Redesigning a minibinder against a SUMO-like domain

The binder covers a continuous patch of the target where the exposed edge of a β-strand runs beside a helix, with the loop after that helix closing one end. The strand offers backbone hydrogen-bonding groups and a few greasy side chains, the helix adds lysines and a glutamine, and the loop is lined with small alanines. The target is a Rad60/SUMO-like domain-containing protein from Cantharellales. Every structure and every outcome described here is computed; nothing has been measured at the bench.

Target sequence: MPDVKPDIKERKPATQDESEVPDGKVQITVILGEQTFKYAVKPTTAFKKVFETTEKQVAASPGTLRFHYNGQRLRPQQTLEEIEAELDEPVEFHAQLEQIGGA

Starting binder, 83 residues: SMLSYLIDRLERKVMEFREKVENASDEEKKKKMSELMDIAAEIVELREAVEASGDPVLMLKIRRLMRLYNRLREVMNVIQDID

In the starting model, the binder's second and third helices and its C-terminal tail make the contacts. From helix 2, M37 covers the target's K56 and Q57, while A40 and V44 sit on A59. From helix 3, Y69 and R73 meet Q57, and R73 also reaches Q35 and F37. The tail lies along the target strand: Q80 and I82 pair backbone to backbone with K38 and A40, I82 lies against Y39, V41 and K49, and D81 forms a salt bridge with K25.

1. The first variant combines D to K at position 26 with V to A at position 44, both on helix 2. D26 sits near the target's E20, like charge facing like, and V44 rests on A59. The pair is predicted to diminish binding, so the starting design remains the incumbent. K26 does form a salt bridge with E20, and A44 still touches A59. The smaller alanine probably offers less greasy surface, though the two effects cannot be separated.

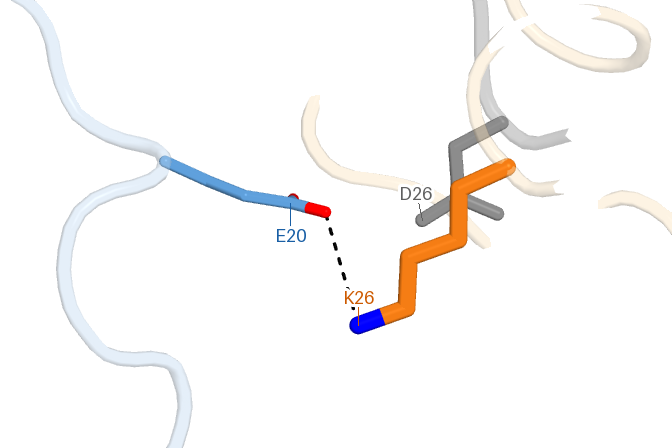
D to K at position 26, with the old side chain in gray, the new one in orange and the target's E20 in blue. In every panel, a dashed line is a polar contact in that particular model; the text counts only contacts that most of the models share.

2. Next come R to G at position 47 on helix 2 and V to M at position 78 in the tail. R47's side chain hydrogen-bonds to the backbone of the target's A59; V78 makes only slight contact with K38. This variant ranks far lower, and the incumbent stands. The model gives no trustworthy placement for either new residue, so there are no new contacts to interpret. Glycine has no side chain to replace the arginine's hydrogen bond and tends to loosen helices, which may contribute.

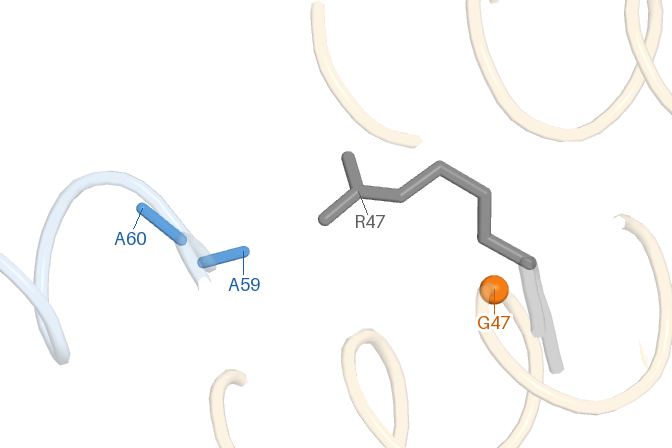
R to G at position 47, near the target's A59 and A60.

3. Here R becomes E at position 73 on helix 3, and D becomes H at position 83, the last residue. R73 hydrogen-bonds to the target's Q35 and lies on F37 and Q57; D83 uses its backbone to hydrogen-bond to T45. The computed result is strongly unfavorable, and neither substitution is kept. E73 retains the old contacts and even adds a hydrogen bond to Q57, while H83 loses T45 and only grazes K25. The contacts at 73 do not account for so large a drop; losing a negative charge near K25 may be part of it.

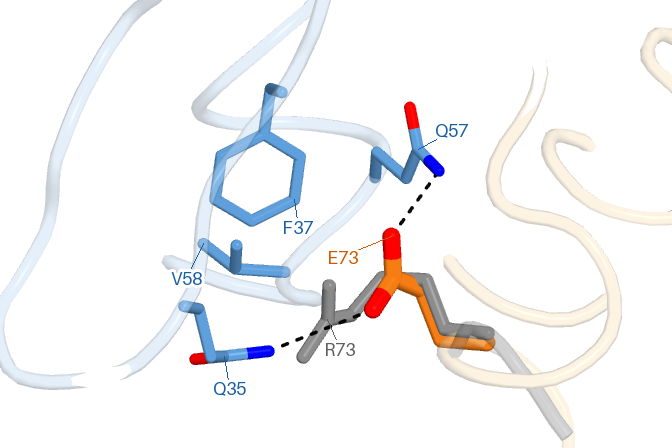
R to E at position 73, with the target's Q35, F37, Q57 and V58.

4. Two substitutions bring in leucine: V to L at position 44 and I to L at position 82. V44 touches only A59, and I82 lies in the tail against the target's Y39, V41 and K49. The variant scores above the incumbent and replaces it, so both leucines carry forward. L44 now reaches A60 as well as A59, and L82 extends to V50 and T53 while keeping its backbone pairing with A40, though its backbone bond to K25 is gone. Wider greasy contact is the likely reason, shared between the two positions.

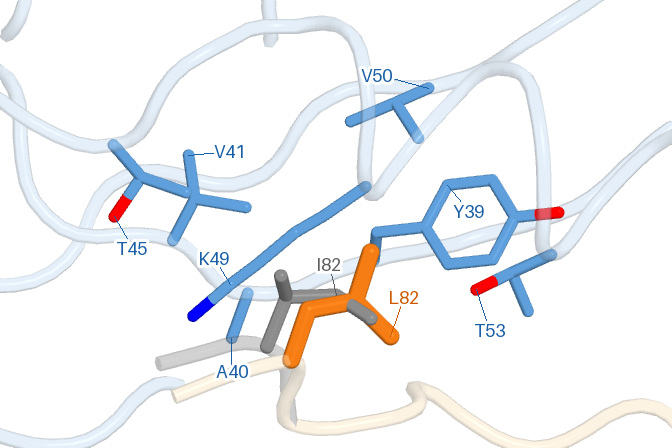
I to L at position 82, among the target's Y39, A40, V41, T45, K49, V50 and T53.

5. This variant takes A to P at position 40 on helix 2 and R to H at position 73 on helix 3. A40 lightly touches the target's K56, Q57 and A59; R73 holds Q35, F37 and Q57. The outcome is a predicted loss, and the incumbent is unchanged. P40 actually makes fuller contact with the same three residues, and H73 keeps F37 and Q57 but gives up Q35. Proline fits poorly within a helix, so strain there may outweigh the added contact, although the histidine could also be to blame.

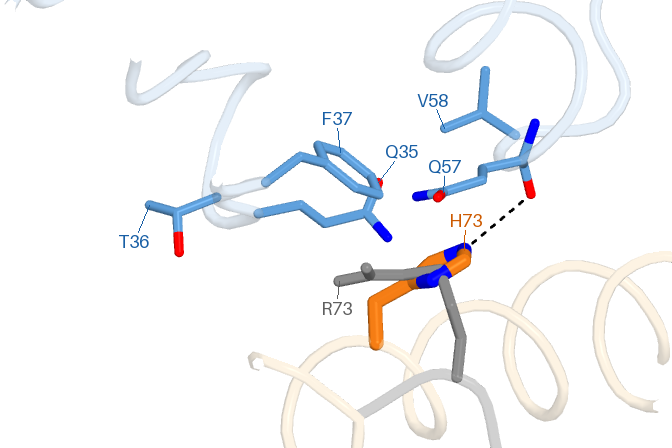
R to H at position 73, with the target's Q35, T36, F37, Q57 and V58.

6. M becomes Q at position 37 on helix 2, and D becomes P at position 81 in the tail. M37 lies across the target's T53, K56 and Q57; D81 forms the salt bridge with K25. Together they rank far below the incumbent, which is retained. Q37 makes only glancing contact with T53 and Q57, and P81 has no charge to offer K25. One substitution trades a greasy side chain for a polar one and the other removes an ion pair; either loss could matter, and their shares are unknown.

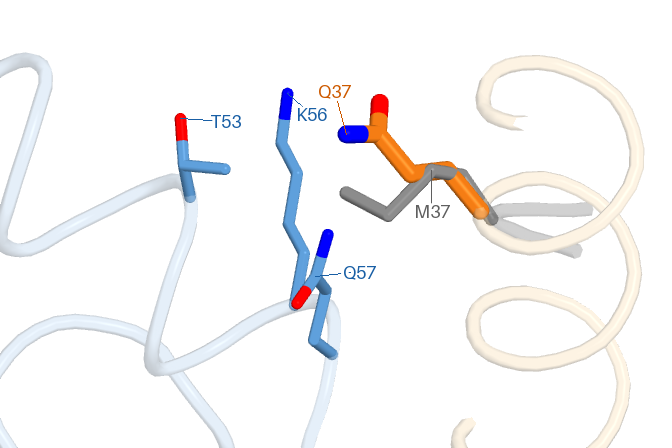
M to Q at position 37, beside the target's T53, K56 and Q57.

7. A single substitution, L to A at position 44, tests the helix 2 leucine that covers the target's A59 and A60. The variant scores below the incumbent, so L44 stays. A44 still meets A59 but no longer reaches A60. With nothing else changed, the predicted loss belongs to this position, and the shorter side chain's smaller greasy surface is the natural explanation.

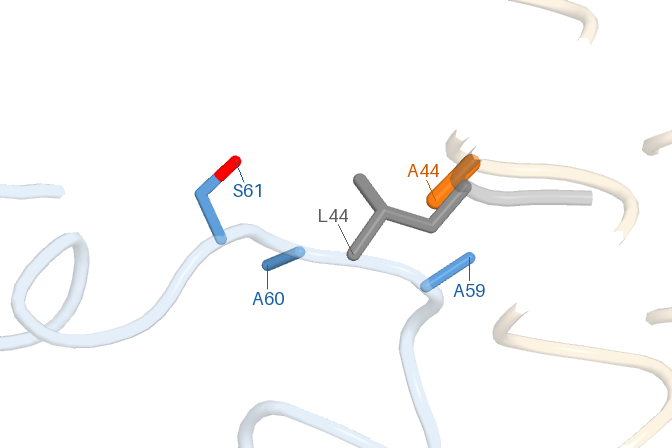
L to A at position 44, facing the target's A59, A60 and S61.

8. At position 82 in the tail, L becomes Y. L82 nestles among the target's Y39, V41, K49, V50 and T53. Tyrosine here is computed to be unfavorable, and the leucine is kept. Y82 gains hydrogen bonds to T53 and, through its backbone, to K25, yet it loses its packing against V41 and V50. A bulkier, partly polar side chain probably suits this greasy site less well than leucine.

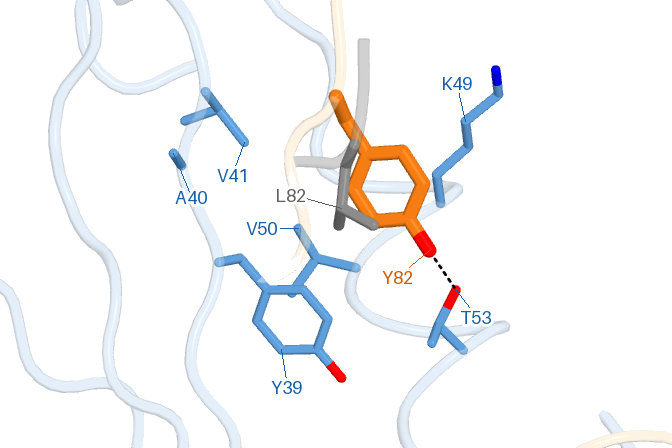
L to Y at position 82, with the target's Y39, A40, V41, K49, V50 and T53.

9. Attention moves to position 79 in the tail, where I becomes K. I79 rests against the target's S19, K38, Y39 and A40. The variant is predicted to bind about as well as the incumbent, so the isoleucine is left in place. K79 stretches to D17 and Q27, hydrogen-bonding to both, while still touching K38 and Y39. The new polar contacts may roughly offset the lost greasy ones and the presence of a like charge near K38.

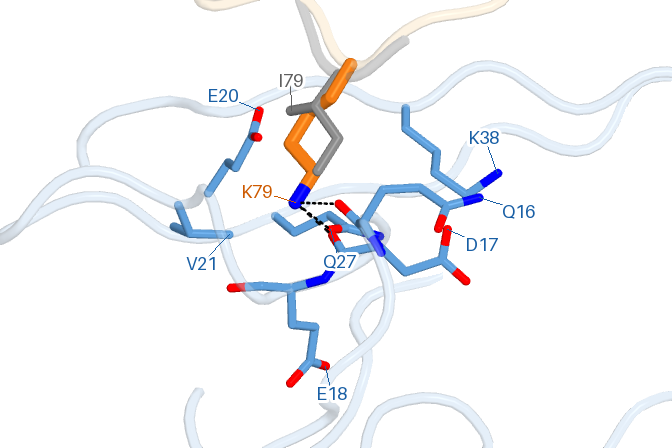
I to K at position 79, near the target's Q16, D17, E18, E20, V21, Q27 and K38.

10. The same position now goes from I to L, starting from the same contacts with S19, K38, Y39 and A40. This substitution is predicted to boost binding, and L79 joins the incumbent. The leucine reaches E20, V21 and Q27 and keeps K38 and Y39, while S19 and A40 drop away. The two side chains are equal in size but differ in shape, so the gain plausibly comes from reaching V21's greasy surface.

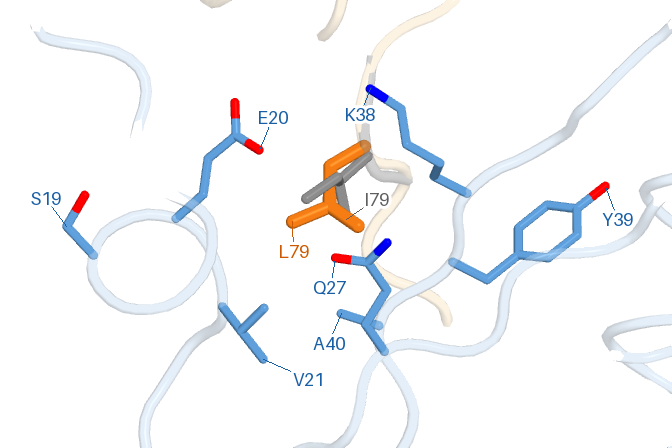
I to L at position 79, with the target's S19, E20, V21, Q27, K38, Y39 and A40.

11. R becomes N at position 73 on helix 3, together with D to E at position 81 in the tail. R73 hydrogen-bonds to the target's Q35, Q57 and the backbone of T36, and lies on F37; D81 pairs with K25. The variant ranks higher, and both substitutions carry forward. N73 concentrates on Q57, bonding to its side chain and backbone, while E81 keeps the salt bridge and adds contact with P22. Glutamate's extra length may help it reach P22, but the gain cannot be assigned to one change.

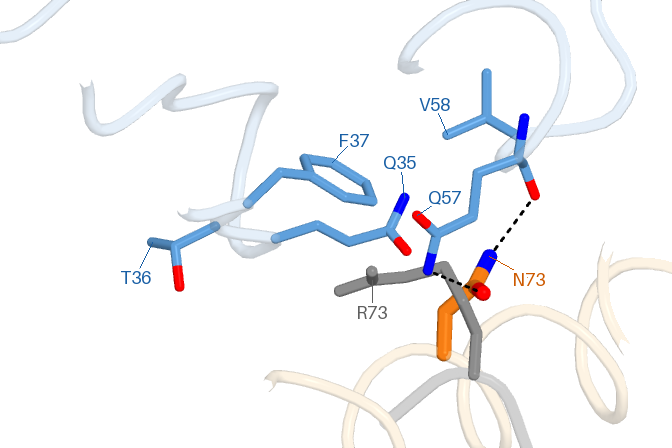
R to N at position 73, with the target's Q35, T36, F37, Q57 and V58.

12. Two acidic tail residues are replaced: E to Y at position 81 and D to I at position 83. E81 has its salt bridge with the target's K25, and D83 has one with K49. A large predicted loss follows, and the incumbent is untouched. The model does not settle on a reliable placement for the new residues, so their contacts cannot be described. Removing two negative charges that face lysines is the likeliest cause.

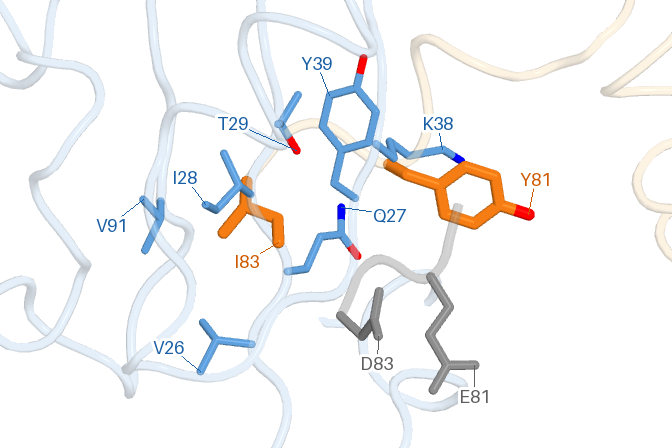
E to Y at position 81 and D to I at position 83, laid onto the earlier design's pose, with the target's V26, Q27, I28, T29, K38, Y39 and V91.

13. L becomes V at position 79, where the leucine covers the target's V21, Q27, K38, Y39 and A40. Predicted binding barely moves, and L79 is retained. V79 keeps K38, Y39 and A40 but no longer reaches V21 or Q27. It is still greasy, which may be enough to hold the level despite the smaller footprint.

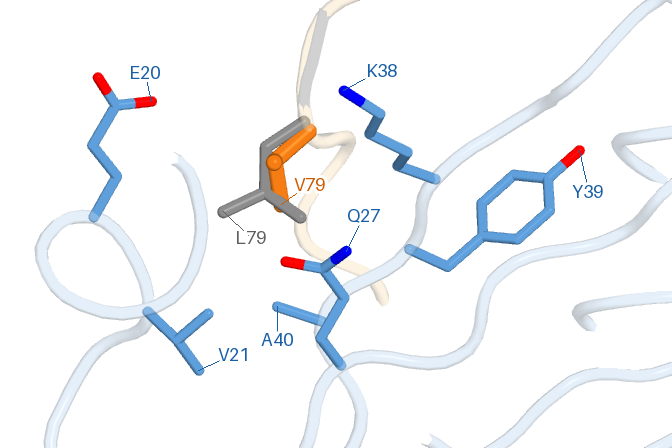
L to V at position 79, with the target's E20, V21, Q27, K38, Y39 and A40.

14. Again at position 79, L becomes N, with the same five target residues at stake. This time the variant ranks lower than the incumbent, which keeps its leucine. N79 hydrogen-bonds to Q27 and to the backbone of A40, but its packing shrinks to K38 alone. Those polar bonds apparently do not repay the lost greasy contact.

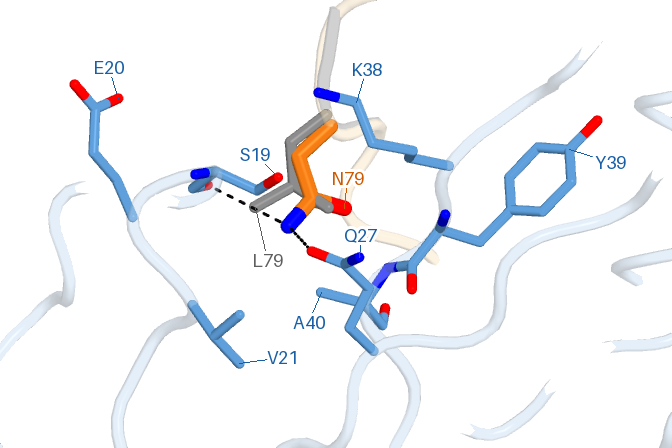
L to N at position 79, with the target's S19, E20, V21, Q27, K38, Y39 and A40.

15. On helix 2, L becomes Y at position 44, where the leucine lies over the target's A59, A60 and S61. The score is essentially level, and the incumbent does not change. Y44 covers the same three residues, although nearby E48 loses its hydrogen bond to S61. An aromatic ring seems able to stand in for leucine here without adding anything.

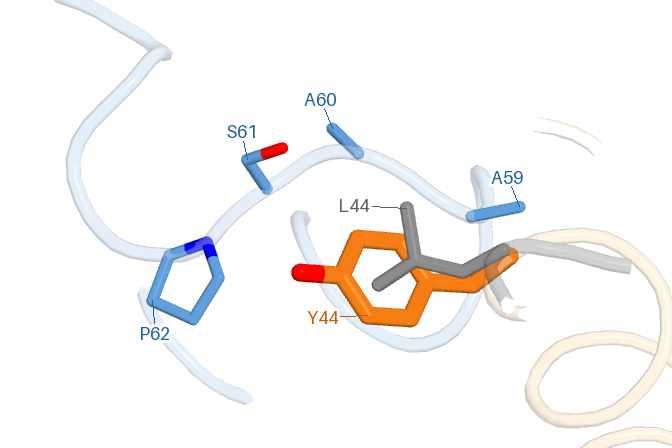
L to Y at position 44, over the target's A59, A60, S61 and P62.

16. E becomes H at position 48, further along helix 2, where the glutamate hydrogen-bonds to the target's S61. No real difference is predicted, and E48 remains. H48 makes the same hydrogen bond, which is probably why the exchange is neutral.

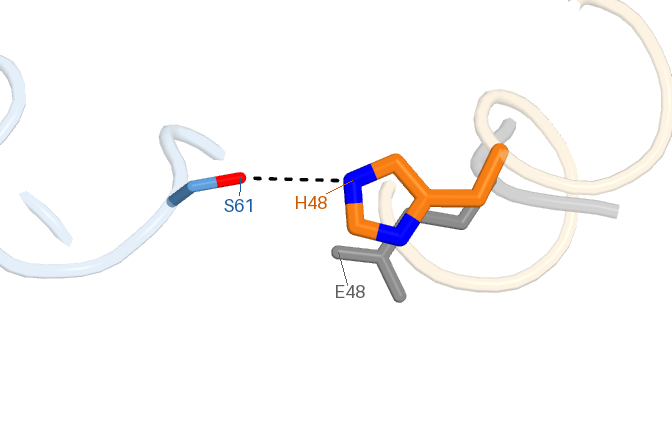
E to H at position 48, near the target's S61.

17. This variant joins R to W at position 47 on helix 2 with N to Y at position 77, where the tail begins. R47 hydrogen-bonds to the backbone of the target's A59, and N77 to T36. The pair comes out about even with the incumbent, and neither is adopted. W47 finds no lasting partner on the target, while Y77 spreads over T36, F37 and K38. The tyrosine's aromatic contact may compensate for the arginine's lost bond, but the pair hides the separate effects.

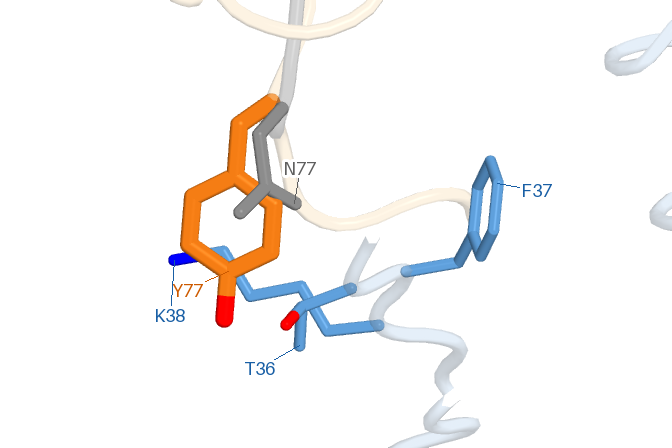
N to Y at position 77, against the target's T36, F37 and K38.

18. N becomes I at position 70 on helix 3, where the asparagine touches the target's Q35. Predicted binding is nearly unchanged, and N70 stays. I70 rests on the same glutamine. A greasy side chain beside a polar one brings no evident benefit.

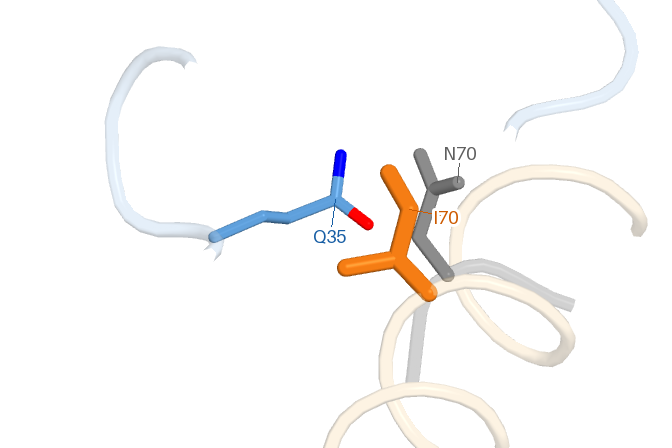
N to I at position 70, beside the target's Q35.

19. Two tail leucines change together: L to P at position 79 and L to I at position 82. L79 covers V21, Q27, K38, Y39 and A40 of the target; L82 lies against Y39, V41, K49 and V50. The variant falls far below the incumbent, and both leucines stay. P79 touches only K38, whereas I82 keeps all of its predecessor's contacts. The shrunken contact at 79 is the more visible damage, but the pairing leaves the blame unproven.

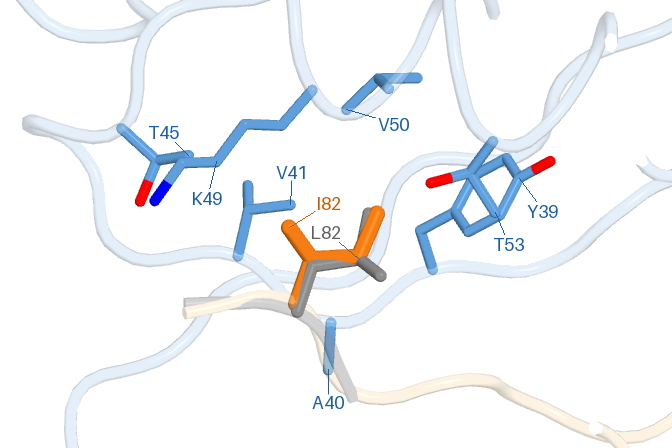
L to I at position 82, with the target's Y39, A40, V41, T45, K49, V50 and T53.

The best design overall is therefore the one from variant 11. It carries V44L, R73N, I79L, D81E and I82L, and is predicted to bind far better than the starting design.

Best design: SMLSYLIDRLERKVMEFREKVENASDEEKKKKMSELMDIAAEILELREAVEASGDPVLMLKIRRLMRLYNRLNEVMNVLQELD

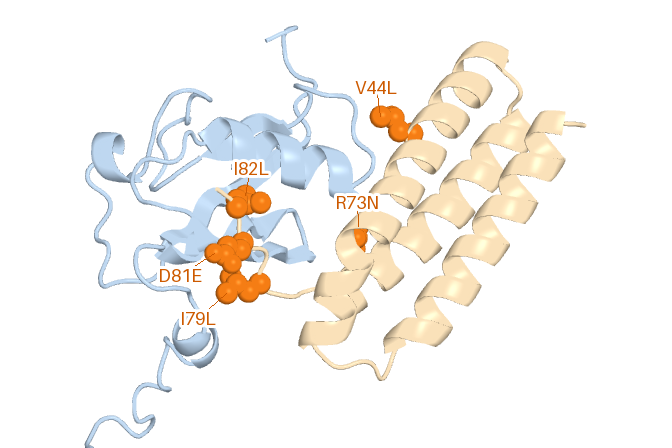
The whole complex of the best design, with the target in pale blue, the binder in pale orange and the side chains that differ from the start as orange spheres.

What this target wants from a binder, as far as the predictions go, is a greasy tail along its strand, acidic groups near its lysines and a greasy helix face over its alanine loop. At position 82, leucine is favored over tyrosine beside Y39, V41 and V50; its edge over isoleucine was seen only alongside other changes. At position 79, leucine outranks isoleucine and asparagine, while valine matches it, so a greasy side chain is the safer choice. Proline there appeared only in a poor pair.

At position 81, an acid suits K25, and glutamate is present in the best design. An acid at 83 can pair with K49 or K25. Every variant that removed either acid fell far behind, though always with a second change.

On helix 2, position 44 needs enough bulk to cover A59 and A60: leucine and tyrosine serve equally, and alanine falls short. Methionine at 37 and a helix-friendly residue at 40 look sensible, but their replacements were tested only in pairs. At position 73, asparagine facing Q57 belongs to the best design, while glutamate and histidine appeared in weaker pairs. Positions 48 and 70 tolerate the single changes tried. Y69, on Q57, and Q80, paired with the strand, were never varied, so their importance is inferred from contacts alone.

The predictions advise against trading greasy contact for polar bonds at 79, shortening the side chain at 44, or counting on one new salt bridge, such as K26 with E20, to rescue a variant.